# Fitting a nanobody to the helix and strand of a GIY-YIG protein

The surface this nanobody covers is a helix and a neighboring strand on a bacterial GIY-YIG domain-containing protein. It mixes greasy side chains with charged ones. Every structure and binding outcome here is computed, with nothing measured in a lab.

The target sequence: MKSKKTAANKSWVVYLLRCNDNSIYTGCTNDIEKRLIAHSKGTASKYTRAKRPVKLLKISRHMNRKEAMRLEIEIKKMPKEKKIVALG

The starting nanobody: QVQLQESGGGLVQAGGSLRLSCAASGRAFGFWDIGWFRQAPGKEREFVAAIDSNGGSTKYVDSVKGRFTISRDNSKNTVYLEMNSLKPEDTAVYYCGAGPGLDTAPTSSSQVRYWGQGTQVTVSS

The predicted pose of the binder on its target:
Amino acid sequence: MKSKKTAANKSWVVYLLRCNDNSIYTGCTNDIEKRLIAHSKGTASKYTRAKRPVKLLKISRHMNRKEAMRLEIEIKKMPKEKKIVALG
Amino acid sequence: QVQLQESGGGLVQAGGSLRLSCAASGRAFGFWDIGWFRQAPGKEREFVAAIDSNGGSTKYVDSVKGRFTISRDNSKNTVYLEMNSLKPEDTAVYYCGAGPGLDTAPTSSSQVRYWGQGTQVTVSS
């Protein structure tokens, strides 16, 4: 069982937020709690700041940074209705 | 990180009531959906009820609809499960869990990121 200090090569996740206009924001991070706090404060992204409140919809399995960034890009290109399923 | 502590379990006669509490500490509690799950001896942990982070959406497994009520008090960082009309088949260890999307179908224990340690509920006939 992995500790909270996940091995450095698998500490990243991709996540989805539903914004107040029902759009979906895609991001990646190695510290989901810190990132969610930043979104609630409006300091994480201009997009989500303008569309608060946001709701966390899904978080991916853990992966390395390169995998997370690639998956984030792939999901951003998808139609809204496919994003939740694609994240796993 | 979020730490969860269940309380309120115990022994009750069939037809009776219990109120479970799930107290949370830690950061970002307001972003997590909270769910109750239960595990009877020899069975897998199963979904019971969930409430979204804002308190506006709830979901129940069919076998508890009309009998159990989930609620949330964000000023106390606590989620409650009011269990009425209890039946022997409700006997289980009840766990609260925090995770994303617990109020949307399908709900499974794999969606949970943080678990409590559990509280025993025993319903005697």
């Amino acid at each position: 069982m992995k500790s909270k200090k996940t091995a450095a090569n698998k500490s990243w996740v991709v996540y989805l937020l539903r914004c107040n206009d029902n759009s979906i924001y895609t991001g990646c991070t190695n510290d989901i709690e810190k990132r969610l706090i930043a979104h609630s404060k409006g300091t994480a992204s201009k997009y989500t700041r303008a569309k608060r409140p946001v709701k966390l919809l899904k978080i991916s399995r853990h992966m390395n940074r390169k995998e997370a960034m690639r998956l984030e890009i792939e999901i951003k290109k998808m139609p809204k209705e496919k994003k939740i399923v694609a994240l796993g | 990180q979020v730490q969860l502590q269940e309380s309120g379990g115990g022994l009750v006669q069939a037809g009776g009531s219990l109120r479970l509490s799930c107290a949370a500490s830690g950061r970002a509690f307001g972003f997590w959906d909270i769910g109750w799950f239960r595990q009877a001896p020899g069975k897998e942990r199963e979904f019971v009820a969930a409430i979204d982070s804002n308190g506006g959406s709830t979901k129940y497994v069919d076998s508890v609809k009309g009998r159990f009520t989930i609620s949330r008090d964000n000023s106390k960082n606590t989620v409650y499960l009011e269990m009425n009309s209890l039946k022997p088949e409700d006997t289980a260890v009840y766990y609260c869990g925090a995770g994303p999307g617990l109020d949307t179908a399908p709900t499974s224990s794999s969606q949970v990121r943080y678990w409590g340690q559990g509280t025993q509920v025993t319903v005697s006939s």

Numbering runs sequentially along each chain, with no antibody scheme. In the binder's CDR1 loop, R27, A28, F31 and W32 lie along the target's helix, the two aromatics also reaching the strand side. In CDR3, P100 and R113 rest on the strand, and Y114 hydrogen-bonds to target E33. Binder D33 and D103 form salt bridges with target K55.

Each round mutates the current lead, initially this design, and mutations carry forward only when the lead changes.

## CDR1 and CDR3 across the helix and strand

True or false: W32→N with P100→W changes binding very little? False; predicted binding deteriorates sharply. Binder W32 touches target E33, L56 and I59, while P100 sits against L56, K58 and I59. Shrinking one and enlarging the other may spoil the fit, and the variant has no reliable pose.

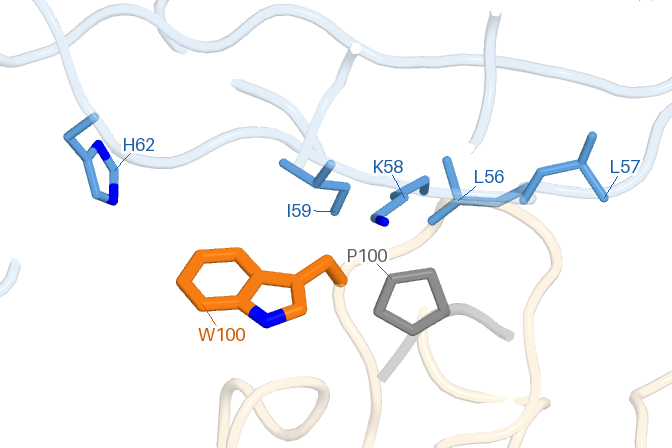
P100→W, laid onto the earlier pose beside target L56, K58 and I59, with the old side chain gray, the new one orange and target residues blue. The close-ups each come from a single predicted structure, whose polar contacts are dashed; the description keeps to bonds found in a majority of the models.

Would swapping in R27→Y and W32→Y improve the lead? No, it's a lateral move in the predictions. Y27 touches target E33 as well as I37. Y32 hydrogen-bonds to E33 but gives up I59, while binder F31 reaches I37 and R113 gains a salt bridge to E33. Gains and losses may simply cancel.

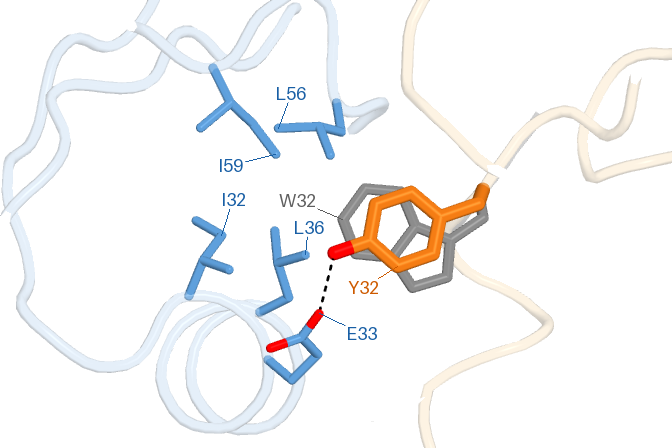
W32→Y near target E33, L56 and I59.

Would L102→I with A105→L make the nanobody bind any differently? Yes, more weakly, by prediction. Neither CDR3 residue has a steady target contact beforehand, and the variant's placement is uncertain, so contacts don't explain the loss.

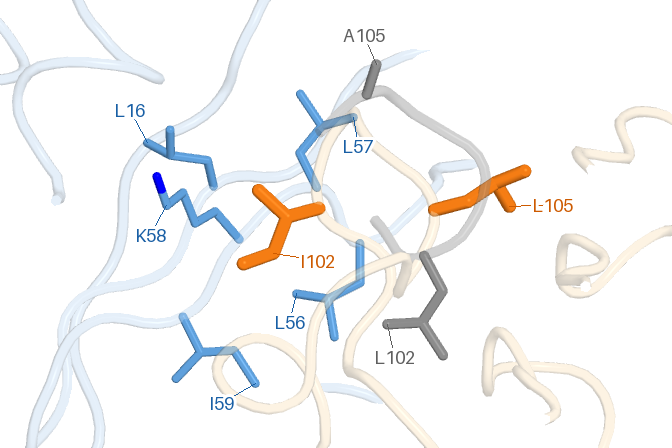
L102→I and A105→L, laid onto the earlier pose near target L56 to I59.

True or false: F31→W with W32→Y makes little difference? False; predicted binding improves greatly, and this becomes the current lead. Like the phenylalanine, W31 touches target L36, S40 and V54, but it adds H39 and L56, plus hydrogen bonds to S40 and the L36 backbone. Tryptophan offers a broader ring and an NH donor, which plausibly suits this partly polar patch. Y32 and R113 again pair with E33. Since Y32 also appears in a neutral round, W31 is a tempting explanation, but it is never tested alone.

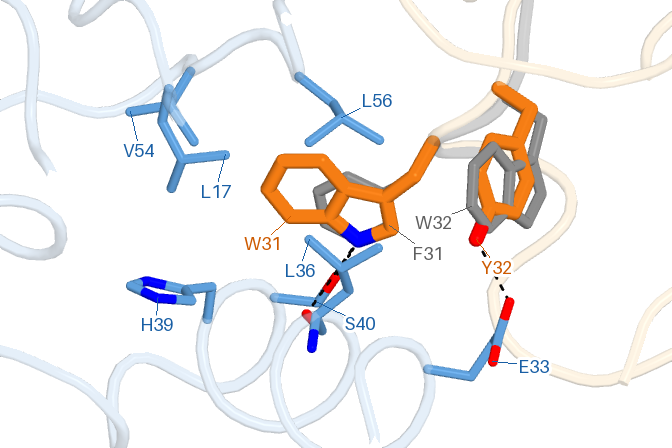
F31→W and W32→Y among target E33, L36, H39, S40, V54 and L56.

## Around the helix's glutamate

Would Y32→K with Y114→G make a better lead? No, a major predicted setback. Both binder tyrosines lean on target E33 and hydrogen-bond to it. Lysine could complement the charge, but both rings are gone and no dependable pose emerges.

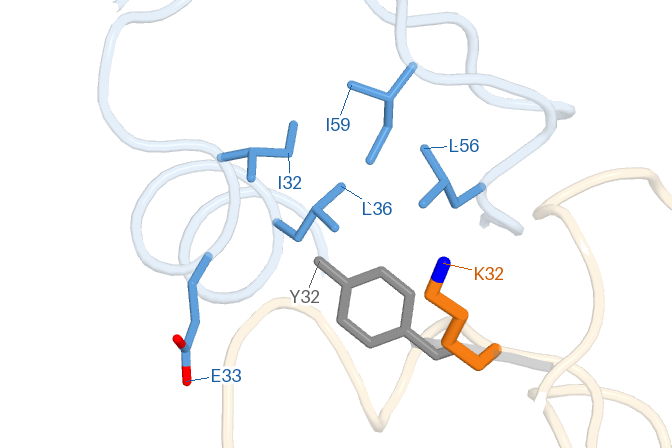
Y32→K near target E33 and L56.

Would Y32→W with R113→D alter binding? Yes, it is predicted to be much weaker, with no settled pose. Tryptophan sits at 32 in the starting design, but it lacks the hydroxyl that meets target E33. Aspartate, meanwhile, replaces R113's salt bridge partner charge with one likely to repel E33.

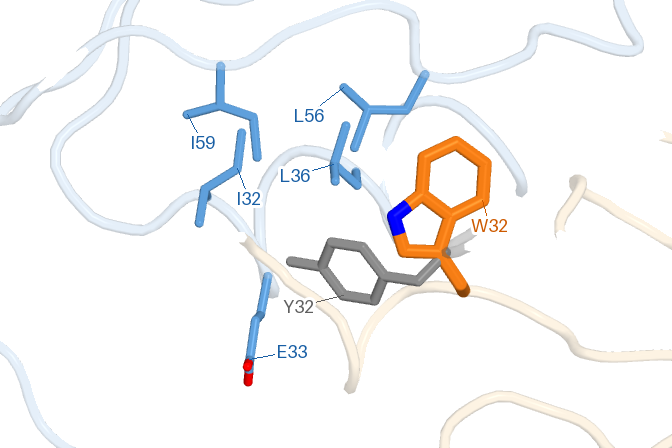
Y32→W near target E33, L56 and I59.

True or false: R27→W with Y114→F leaves binding much the same? False; it falls steeply in the model, and placement becomes unreliable. R27 rests on target I37, where tryptophan adds bulk, and F114 lacks the hydroxyl that bonds to E33. Either could be responsible.

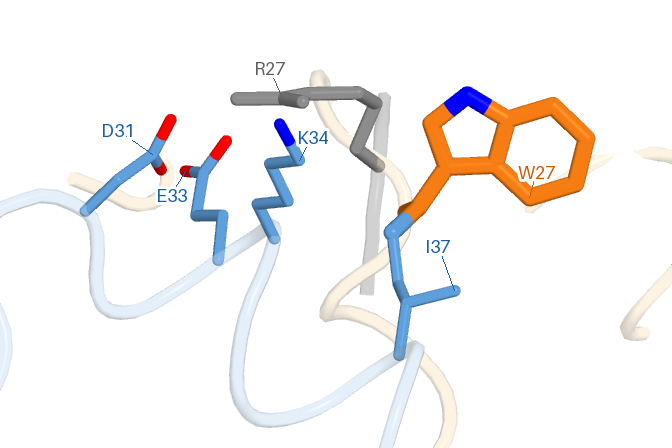
R27→W near target E33, K34 and I37.

Would switching to A28→M and R113→S be an upgrade? No, a large computed setback without a trustworthy pose. Little A28 sits against target E33, perhaps leaving no room for methionine. Serine is uncharged and probably too short to replace R113's contacts with E33 and I59.

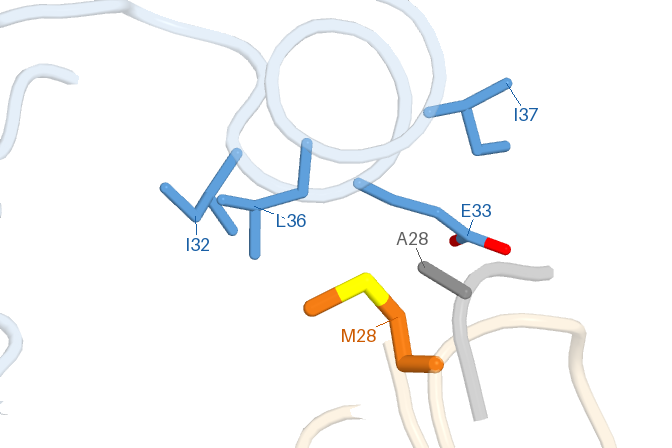
A28→M near target E33, L36 and I37.

Would W31→Y with R113→I shift binding? Yes, the prediction is far weaker and the pose unresolved. Tyrosine's smaller ring and differently placed donor may not reproduce W31's fit against target L36, H39 and S40. Isoleucine could suit I59 but cannot form a salt bridge with E33.

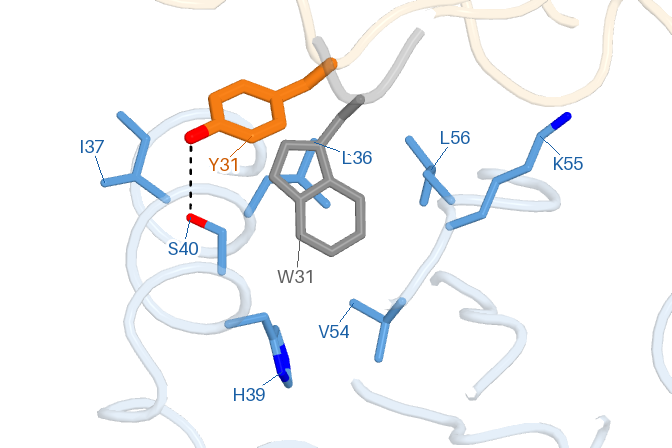
W31→Y among target L36, H39, S40, V54 and L56.

## Along the strand

True or false: P100→D with R113→H hardly matters? False; predicted binding drops sharply, with no convincing pose. Aspartate puts a charge where proline meets target L56 and I59, despite nearby K58. Histidine, shorter than arginine and mostly neutral, is probably a poor partner for E33.

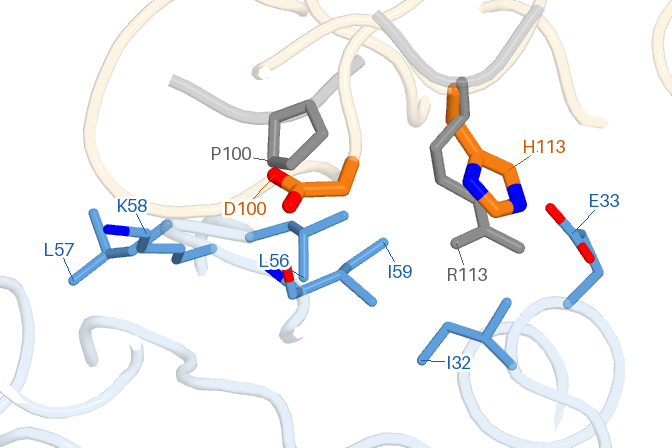
P100→D and R113→H, laid onto the earlier pose near target E33, L56, K58 and I59.

Would adopting D33→S and G101→K help? No, the model shows a severe setback and cannot place the binder reliably. Serine removes the charge that pairs with target K55. G101 only grazes L56 and L57, and a lysine there may crowd the strand or be repelled by its lysines.

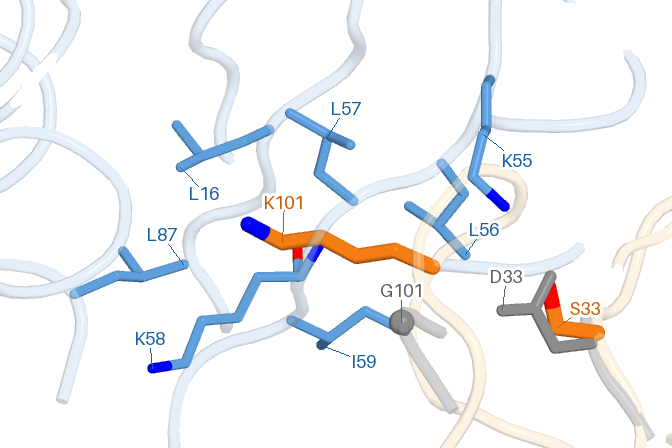
D33→S and G101→K, laid onto the earlier pose near target K55 to K58.

Would P100→L with Y114→L change the binding? Yes, it is expected to be far weaker, and no firm pose is found. Leucine looks reasonable beside target L56 and I59, but it lacks proline's backbone constraint. At 114 it cannot supply tyrosine's hydrogen bond to E33.

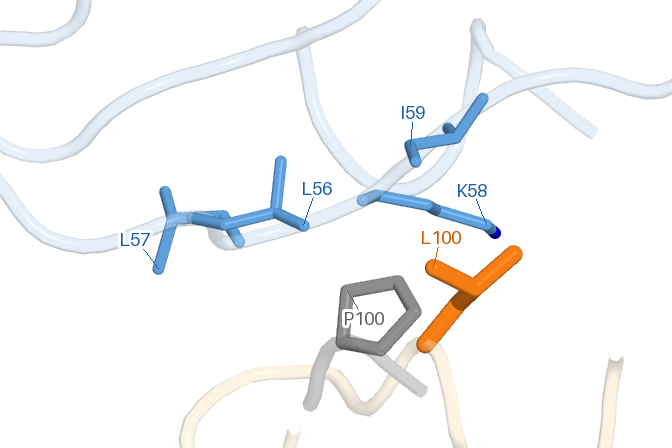
P100→L against target L56 to I59.

## Where the loops meet both sides of the site

True or false: R27→I with I34→V has little effect? False; predicted binding improves, making this the current lead. I27 leaves target I37 and just brushes E33, while position 34 has no steady contact before or after. Binder A28 trades its packing against E33 for a backbone hydrogen bond, and both A28 and Y32 now touch L36. However, D33 loses its K55 salt bridge and P100 loses I59. CDR1 may be settling better against the helix, though neither mutation can be credited alone.

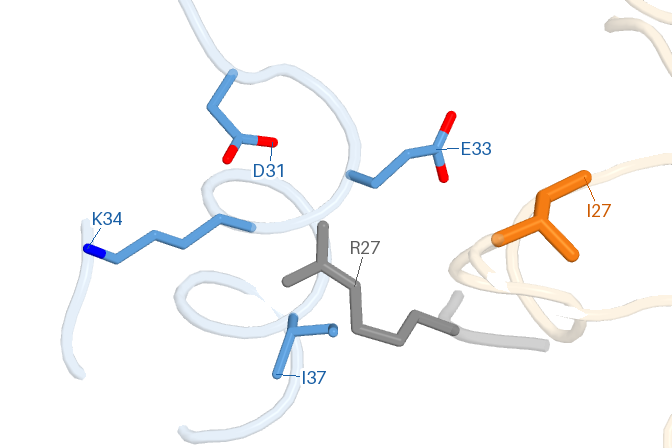
R27→I near target E33, K34 and I37.

Would trading up in size with P100→W and Y114→W improve things? No, a large predicted setback, with the pose in doubt. P100 now lies against target L56, L57 and K58, where tryptophan may not fit. W114 also lacks the hydroxyl that reaches E33.

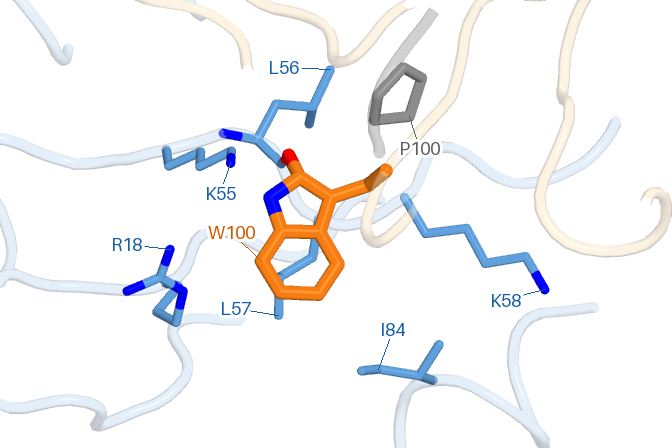
P100→W near target L56, L57 and K58.

Would A28→H with D103→E bind any differently? Yes, much more weakly in the model. H28 touches target I37, giving up alanine's L36 contact and backbone hydrogen bond to E33. E103, like D103 at this stage, scarcely reaches K55, and binder W31 exchanges packing on K55 for S40. The larger residue at 28 may push the loop out of position.

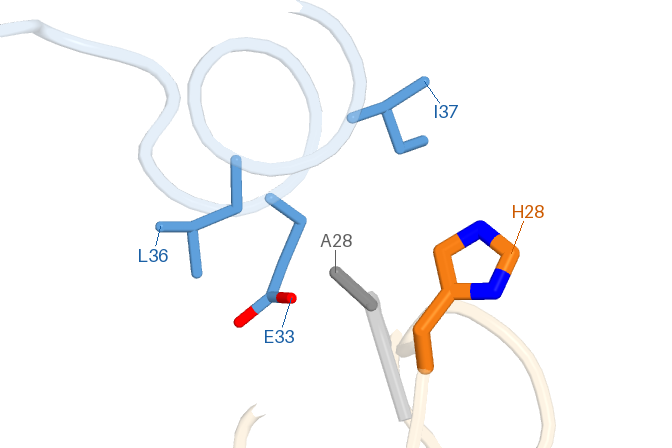
A28→H near target E33, L36 and I37.

## Around the strand's lysine

True or false: Y32→F with D33→H is close to neutral? False; computed binding deteriorates badly and the pose is unreliable. Phenylalanine keeps a ring for target L36, L56 and I59 but cannot hydrogen-bond to E33. Histidine removes a negative charge near K55, although D33 makes only glancing contact in this lead.

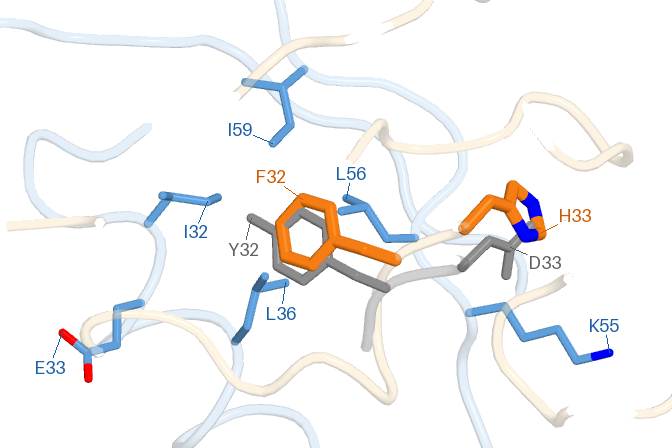
Y32→F and D33→H near target E33, L36, K55 and L56.

Would the S53→N, L102→F variant be a better choice? Yes, a predicted improvement, and it takes over as the current lead. In CDR2, S53 has no steady contact, whereas the longer N53 hydrogen-bonds to target K55. Binder D33 also regains its K55 salt bridge. F102, like the leucine, has no steady contact, though an indirect contribution remains possible.

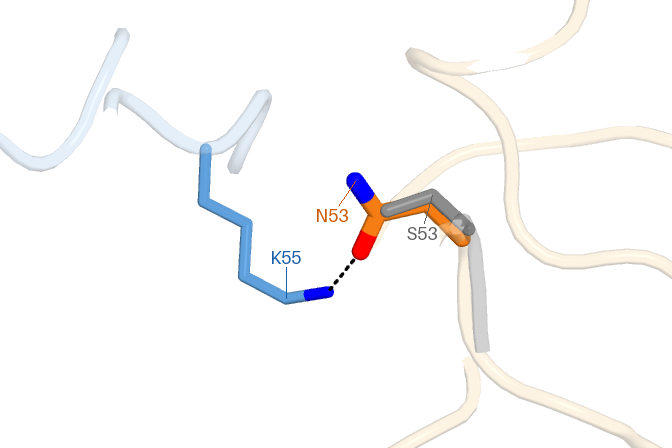
S53→N beside target K55.

Would D33→Y with D103→S affect binding? Yes, it is predicted to weaken greatly, leaving no credible pose. Both binder aspartates form salt bridges with target K55 in this lead, and neither replacement is charged, a likely reason for the loss.

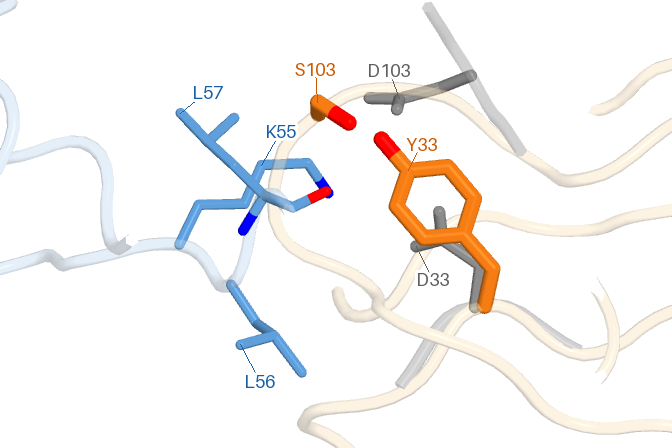
D33→Y and D103→S, laid onto the earlier pose near target K55, L56 and L57.

## What this target wants

The best design carries R27→I, F31→W, W32→Y, I34→V, S53→N and L102→F. Its modelled interface is confident, and it is predicted to bind far better than the start.

The final sequence: QVQLQESGGGLVQAGGSLRLSCAASGIAFGWYDVGWFRQAPGKEREFVAAIDNNGGSTKYVDSVKGRFTISRDNSKNTVYLEMNSLKPEDTAVYYCGAGPGFDTAPTSSSQVRYWGQGTQVTVSS

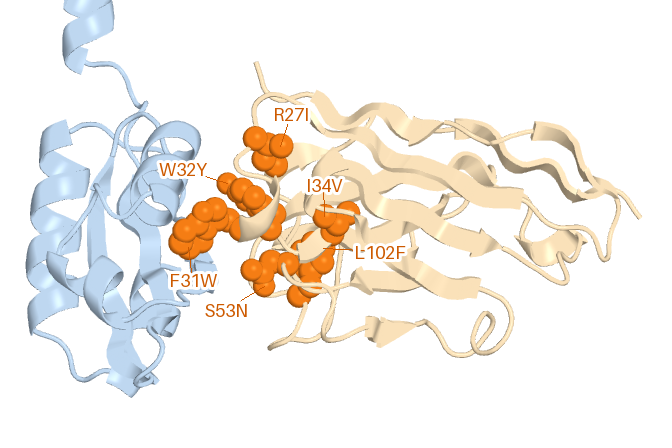
The final complex, with the target pale blue, the binder pale orange and side chains that differ from the start as orange spheres.

The predictions favor a broad aromatic with a hydrogen-bond donor at binder position 31, where tryptophan spans target L17, L36, H39 and V54 to L56 and bonds to S40. They favor tyrosines at 32 and 114, offering hydroxyls to target E33, and a small residue at 28, whose backbone also meets E33. On the strand, they favor compact P100 against L56 to K58, long R113 against I59, and partners for K55: acidic D33 and D103 and the amide of N53.

Designs that add bulk at 28 or 100, replace R113, remove the tyrosine hydroxyls or neutralize the aspartates all fare poorly in the model, and even CDR3 positions without steady contacts can be sensitive. Because mutations come in pairs, these preferences are inferences, stronger for the combination than for any single residue.